Minibinder design against a C1q domain-containing protein from Didymodactylos carnosus

The site posed the problem of covering a β-sheet face where greasy side chains lay among amides and charged groups. A helical binder had to shield the hydrocarbon from water without stranding polar atoms that needed partners. The structures and binding effects described here all came from prediction, and none was measured.

Target: MSEKPNQEPTEPSVSFTTLKVKNKVWAKFISTISQIPGASSTYLQSNVVQHDDNTSGINSQQITNKGGRITFQQSGTYMIIVNVQVGALTGIGDLHLWFRLNGSDVSNSNVVRSLVNENDVSILLNQLAIELESGDYIELVYSTTNSRLGIITLLQVGEPTPISAAALIFRA

Starting binder: HPSSPFRLMRDFEESMETWAEWMLDFAEENGLTAEELQQLMQMFNSALNTAIERDPDISHDEIMEILREVMKEFLRRRQ

In silico complex, binder last:
Amino acid sequence: MSEKPNQEPTEPSVSFTTLKVKNKVWAKFISTISQIPGASSTYLQSNVVQHDDNTSGINSQQITNKGGRITFQQSGTYMIIVNVQVGALTGIGDLHLWFRLNGSDVSNSNVVRSLVNENDVSILLNQLAIELESGDYIELVYSTTNSRLGIITLLQVGEPTPISAAALIFRA
Amino acid sequence: HPSSPFRLMRDFEESMETWAEWMLDFAEENGLTAEELQQLMQMFNSALNTAIERDPDISHDEIMEILREVMKEFLRRRQ
């Protein structure tokens, strides 16, 4: 007798370590640094979001991260969830965030966050479900309208080290 | 409620794991195709980004309520 709901979603059982998910190919990457384009780079041009090497979570040999390229060794459908903390050292402006597959922009994947007040900080989410072939790579890409606006962390006194970006990827 | 951008990002990252698990479980339970999963994720992405734009201090509970509403709407459209 199936009790699967047809109207209300069921709450997932607890954590990755106790769910069906622990048997799937998955990876989690984070960034612990600010990534601000700066005067020496063209802030209106695209920039690839960098994630720290050896980030937390389970990184199978199936999903690797190097130089902003996330490479998939196994074909399949992948669920990719990313977010970035948007802020400016000075001023205001916009940040655009989108995906590339094998160096080409993924259609309809650009999202925008506008900061309209000095010292605004906000979160921008992007997501992608995509069929990939072995050896494909994706990049998370951003551009800004202000050379001092980007993906930020903040130094906190007495708080844990902040993160500036996160990516969570599953083979569905 | 989280009001610091630092704390929001931390809470948001932890929340990501929860709603990702919900979406995967929902997809399995309902036999979603890759295209249907992409539609669900796009609906959630749009709704959540709109909500964050209006309230950058959005809580985990508010995010999960948005996901529930999106899943209900997704099922309605799927019919």

The 79-residue binder began with helices 1 and 2 against the sheet. Every swap below was made in the binder, on the best design so far.

Mutant 1. F6R and F12L, both in helix 1, were expected to help, and the mutant became the best design so far. Phe6 had rested on target Pro160 and Pro162; Arg6 instead met target Gln156 and formed a salt bridge with Glu159. Leu12 kept the phenylalanine's contacts with target Asn83 and Leu125 but left Ile123. Binder Trp19 and Asn45 also gained hydrogen bonds to target Gln127. Charge pairing or a less bulky fit could have contributed.

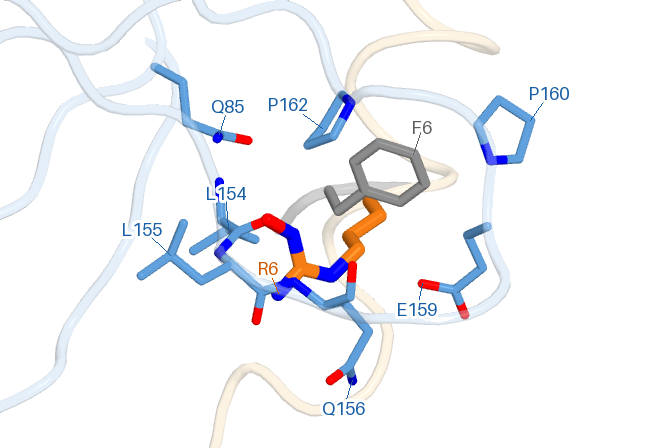
F6R beside target Gln156, Glu159, Pro160 and Pro162, with the old side chain gray, the new one orange and target residues blue. Throughout, dashed lines are the polar contacts of just the one model drawn; the description keeps to bonds found in a majority of the models.

Mutant 2. M9A in helix 1 and N45S in helix 2 were expected to hurt and were dropped. Met9 had lain against target Asn83, Ile123 and Ile163, whereas alanine only grazed that area. Asn45 had contacted target Leu125 through Gln127 and hydrogen-bonded to the latter; serine scarcely reached Gln127. Both replacements were probably too short to span the gap to the sheet.

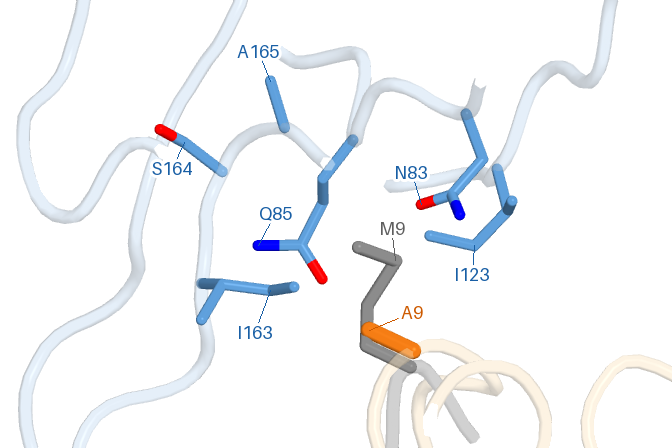
M9A near target Asn83, Ile123 and Ile163.

Mutant 3. The helix 1 pair M9S and L12E was expected to hurt badly and was discarded. Ser9 lost methionine's hold on target Asn83, Ile123 and Ile163, and Glu12 kept neither of leucine's partners, target Asn83 and Leu125. A small hydroxyl and a carboxylate, which is costly to pull out of water, seemed poor covers for this largely greasy patch.

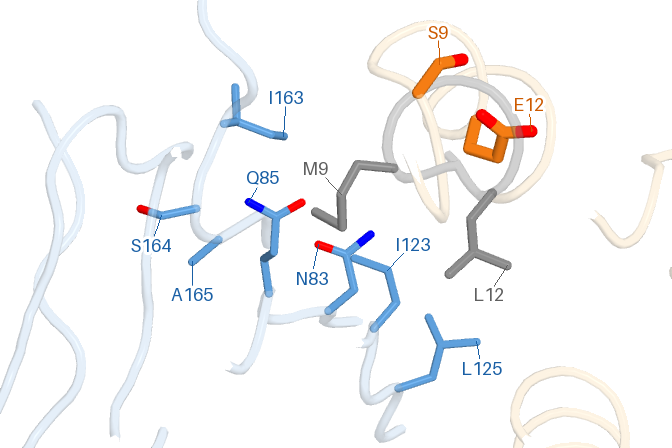
M9S and L12E with target Asn83, Ile123, Leu125 and Ile163.

Mutant 4. E21S in helix 1 came with Q38M, M41Y and Q42S in helix 2. The set was expected to hurt severely and was not kept. No reliable bound arrangement emerged, so the new contacts were unknown. Binder Glu21, Gln38 and Gln42 had only brushed the target, but Met41 had nestled against target Met79, Gln127, Leu128 and Ala129. A rigid tyrosine ring in place of that flexible chain was the likeliest trouble, though it was never tested alone.

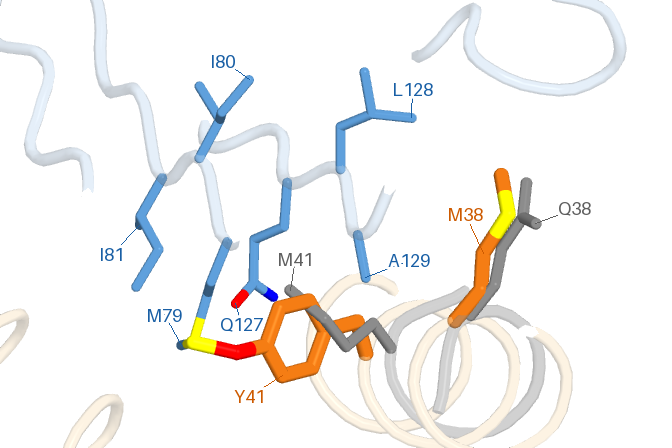
M41Y and Q38M by target Met79, Gln127, Leu128 and Ala129.

Mutant 5. Together, L8E, L24Y, D25E and E28D along helix 1 were expected to hurt, and they were set aside. Leu8 had packed against target Ile123, which glutamate hardly reached. Tyr24 kept leucine's contacts with target Met79, Phe170 and Ala172 and hydrogen-bonded to their backbone, but lost Lys24. Binder positions 25 and 28 had little or no contact in either form. The binder shifted, and the new hydrogen bonds apparently did not repay that disturbance or the weaker cover on target Ile123.

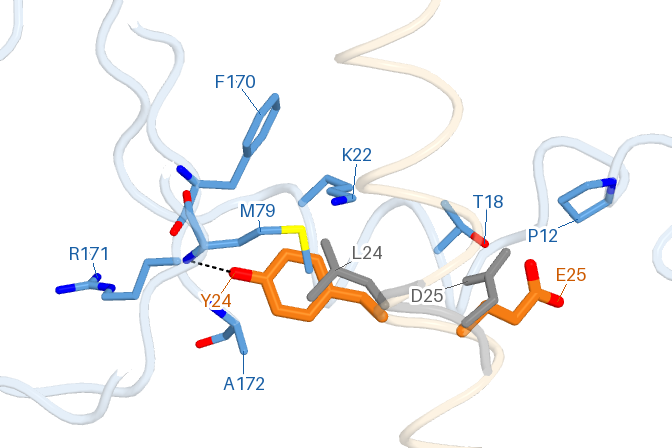
L24Y and D25E with target Lys22, Met79, Phe170 and Ala172.

Mutant 6. P5M and L12N in helix 1, with N45L and L48I in helix 2, were expected to hurt greatly and were abandoned. Met5 reached target Val121, where proline had only skimmed Gln85, and Ile48 stayed on target Leu125. Asn12, however, retained just a trace of leucine's packing. Leu45 touched the same target residues as asparagine but could not hydrogen-bond to Gln127. The mutant plausibly had its chemistry reversed, with an amide at a greasy spot and hydrocarbon at a polar one.

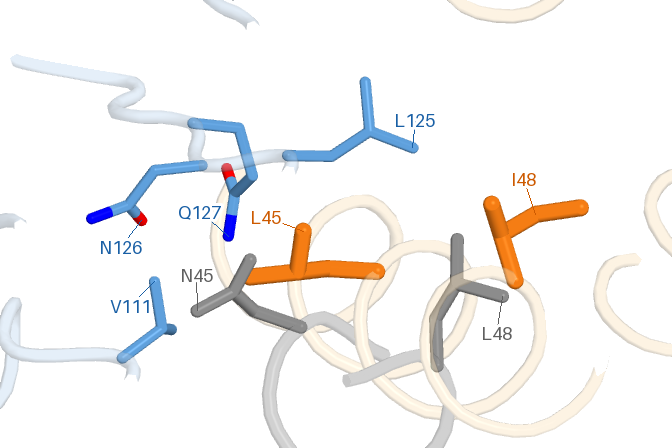
N45L and L48I against target Leu125, Asn126 and Gln127.

Mutant 7. R10G in helix 1 and Q42S in helix 2 were expected to hurt, so neither was retained. Arg10 had no lasting contact, and glycine merely brushed target Ile163. Ser42 lost glutamine's faint touch on target Asn108, while binder Arg6 left target Gln156. These small changes explained little; glycine may have loosened the helix.

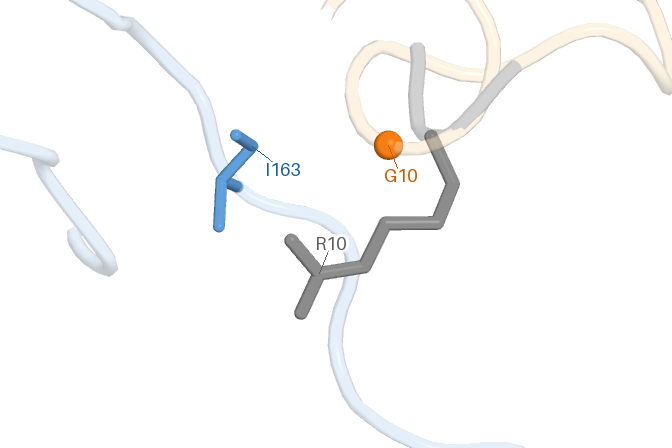
R10G near target Ile163.

Mutant 8. P5A and E17P in helix 1, plus Q38F and S46R in helix 2, were expected to help, giving a new best design so far. Phe38 packed on target Leu128 and Ala129, which glutamine had only grazed. Ala5 settled on target Val121, Pro17 kept glutamate's contact with target Leu168, and position 46 remained off the interface. Binder Asn45 gained a hydrogen bond to the backbone of target Asn126, while Trp19 lost its bond to target Gln127. Added hydrophobic cover was a reasonable explanation, but no swap was isolated, and proline usually strains a helix.

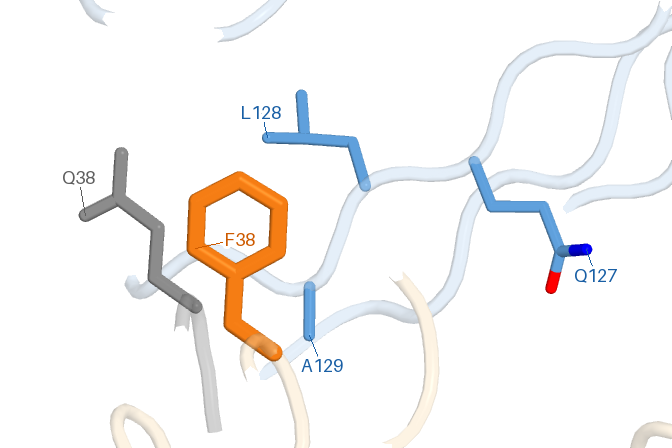
Q38F beside target Gln127, Leu128 and Ala129.

Mutant 9. L12R in helix 1 and K72Q in helix 3 were expected to hurt heavily and went no further. The mutant could not be placed on the target with confidence. Binder Lys72 had been away from the interface, whereas Leu12 had sat on target Ile123 and Leu125. Suspicion therefore fell on putting a long, charged arginine against those hydrocarbon side chains.

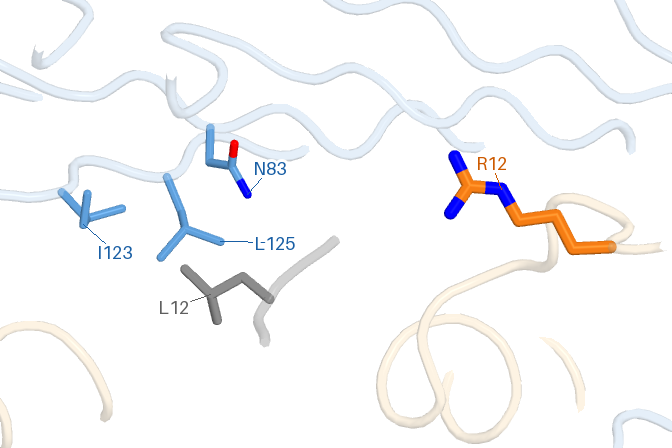
L12R with target Asn83, Ile123 and Leu125, the mutant laid onto the earlier design's pose.

Mutant 10. Combining P2G in the opening loop with L37Q in helix 2 was expected to hurt a great deal, and both were dropped. Pro2 had touched target Val121 and Leu154, and Leu37 had covered target Met79 and Ala129. Neither replacement held a contact. The binder shifted, and its Met16, Pro17 and Trp19 lost packing too, suggesting that one or both of the original nonpolar residues had helped keep it seated.

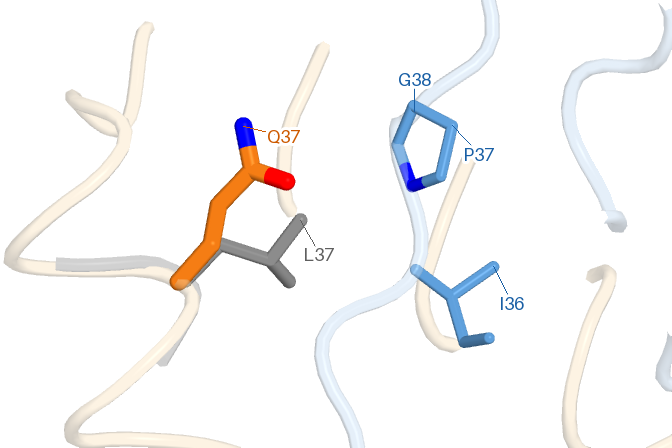
L37Q with target Ile36, Pro37 and Gly38, the old binder laid onto the new pose.

Mutant 11. L12F and D25A, both in helix 1, were expected to hurt sharply and were rejected. Phe12 kept leucine's partners, target Ile123 and Leu125, and added Asn83. Position 25 made no stable contact before or after. The contacts did not account for the loss. A ring may have fitted less comfortably than leucine, in keeping with mutant 1, but an indirect effect of D25A remained possible.

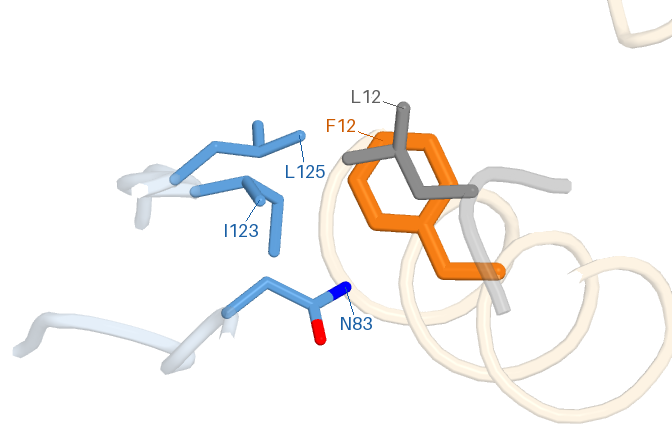
L12F against target Asn83, Ile123 and Leu125.

Mutant 12. E28R in helix 1 and A34V in helix 2 were expected to help and were carried forward as the best design so far. Ala34 had touched target Glu131; valine instead packed on target Thr77, Ala129 and Ile130. Arg28 just reached target Ala172, where glutamate had made no contact. Helix 1 also gained packing on target Asn83, Ile123 and Phe170, although binder Phe38 left target Ala129. Valine's extra methyl groups probably filled space at the sheet's edge, though the charge reversal could also have mattered.

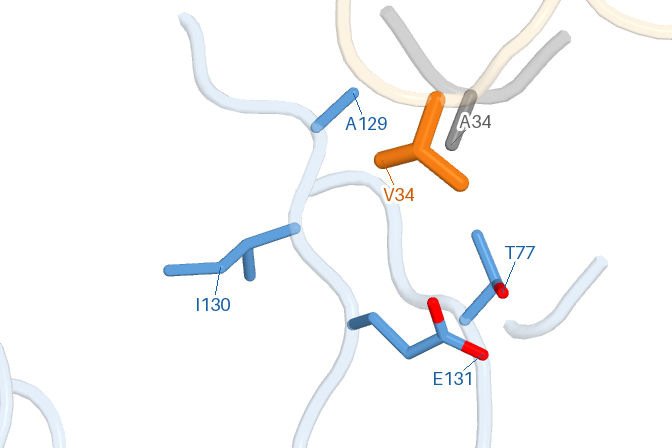
A34V among target Thr77, Ala129, Ile130 and Glu131.

Mutant 13. S4A in the opening loop, P17E in helix 1, and F38A and N45S in helix 2 were expected to hurt considerably and were not adopted. Position 4 stayed clear of the target, and position 17 moved from target Phe170 to Leu168. Ala38 gave up the ring's packing on target Val106 and Leu128. Ser45 still touched target Gln127 but lost asparagine's hydrogen bonds to it and to the backbone of Leu125 and Asn126. Shortening these helix 2 side chains likely outweighed a regained salt bridge from binder Arg6 to target Glu159.

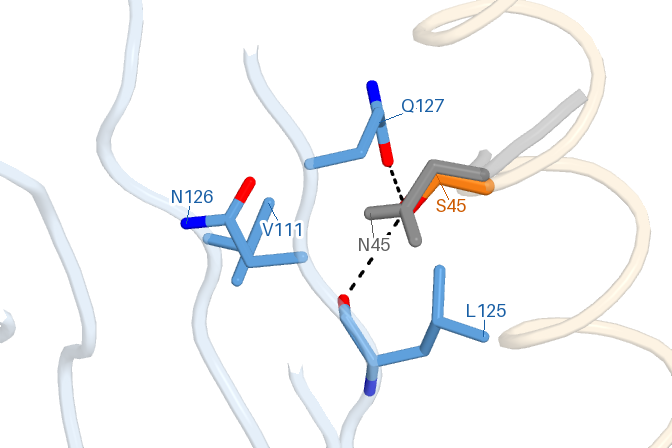
N45S by target Leu125, Asn126 and Gln127.

Mutant 14. A5L and L12Y in helix 1, alongside N45A and N49S in helix 2, were expected to hurt markedly and were discarded. The binder adopted a different pose. Leu5 kept target Ile123 but lost Val121, and Tyr12 made none of leucine's contacts. Ala45 and Ser49 lost the asparagines' hydrogen bonds, including those that Asn49 had made with target Arg113 and the backbone of Leu125. Because such bonds are directional, they may have fixed the position of helix 2, although the bulky tyrosine could also have dislodged the binder.

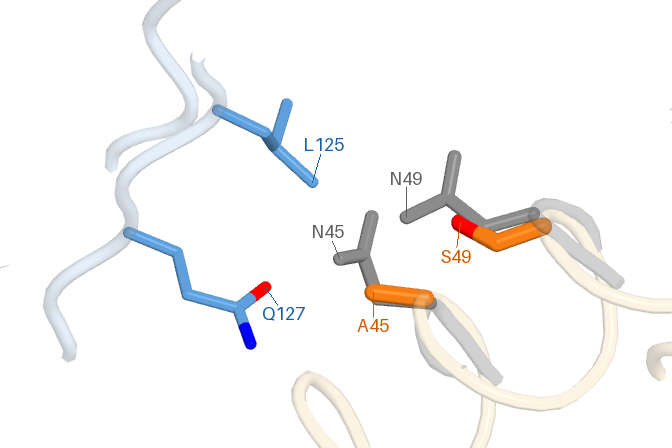
N45A and N49S with target Leu125 and Gln127, the old binder laid onto the new pose.

Mutant 15. R6Q and L12V in helix 1 were expected to make little difference, and the best design so far stood. Gln6 kept arginine's contact with target Pro162, added Leu154 and hydrogen-bonded to Gln156. Val12 covered target Ile123 and Leu125 as leucine had. Both swaps seemed tolerated, unless a gain from one masked a loss from the other.

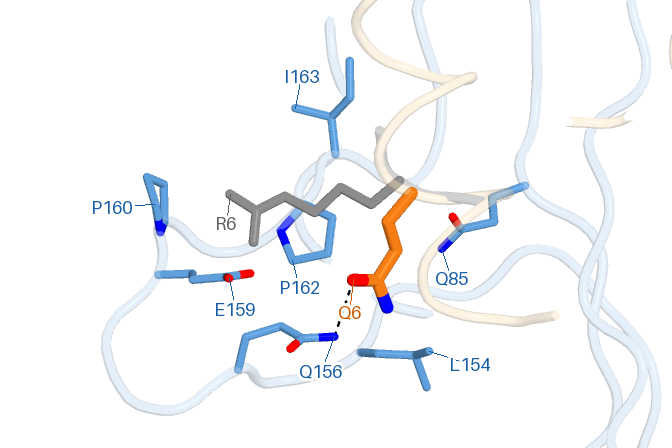
R6Q near target Leu154, Gln156 and Pro162.

Mutant 12 was the best overall, carrying P5A, F6R, F12L, E17P, E28R, A34V, Q38F and S46R. Its interface was modelled with confidence, and it was predicted to bind far better than the starting design.

Final binder: HPSSARRLMRDLEESMPTWAEWMLDFARENGLTVEELFQLMQMFNRALNTAIERDPDISHDEIMEILREVMKEFLRRRQ

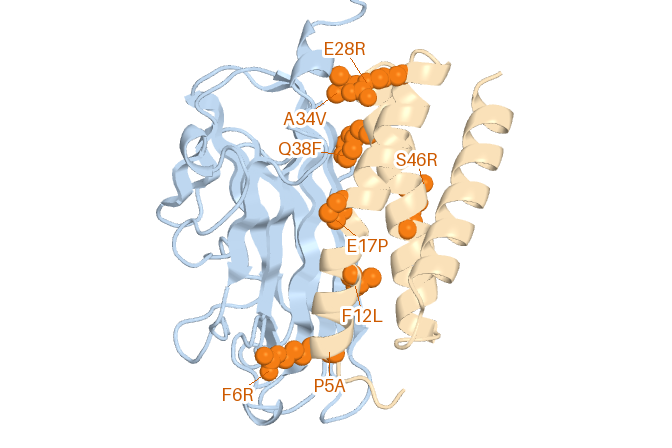
The whole final complex, with the target pale blue, the binder pale orange and side chains that differ from the start as orange spheres.

The predictions favored hydrophobic cover on either side of a polar anchor, though every swap was judged in combination with others. On binder helix 1, they favored Leu8 and Met9 around target Ile123, and a modest aliphatic residue, leucine or valine, at position 12 over target Ile123 and Leu125. Binder Met16, Trp19, Ala20 and Met23, never varied, covered the stretch around target Met79, Ile81 and Phe170. Position 6 accepted arginine or glutamine.

On helix 2, the favored residues were Val34, Leu37, Phe38 and Met41 over target Met79 and the Leu128 to Ile130 region. Binder Asn45 and Asn49 supplied the anchor, hydrogen-bonding to the target's Leu125 and Asn126 backbone and to Gln127 and Arg113. The predictions argued against polar, charged or aromatic residues at binder position 12, shortening Met9 or Phe38, a ring at 41, polar replacements at 8 or 37, glycine within helix 1, and removing either anchoring amide.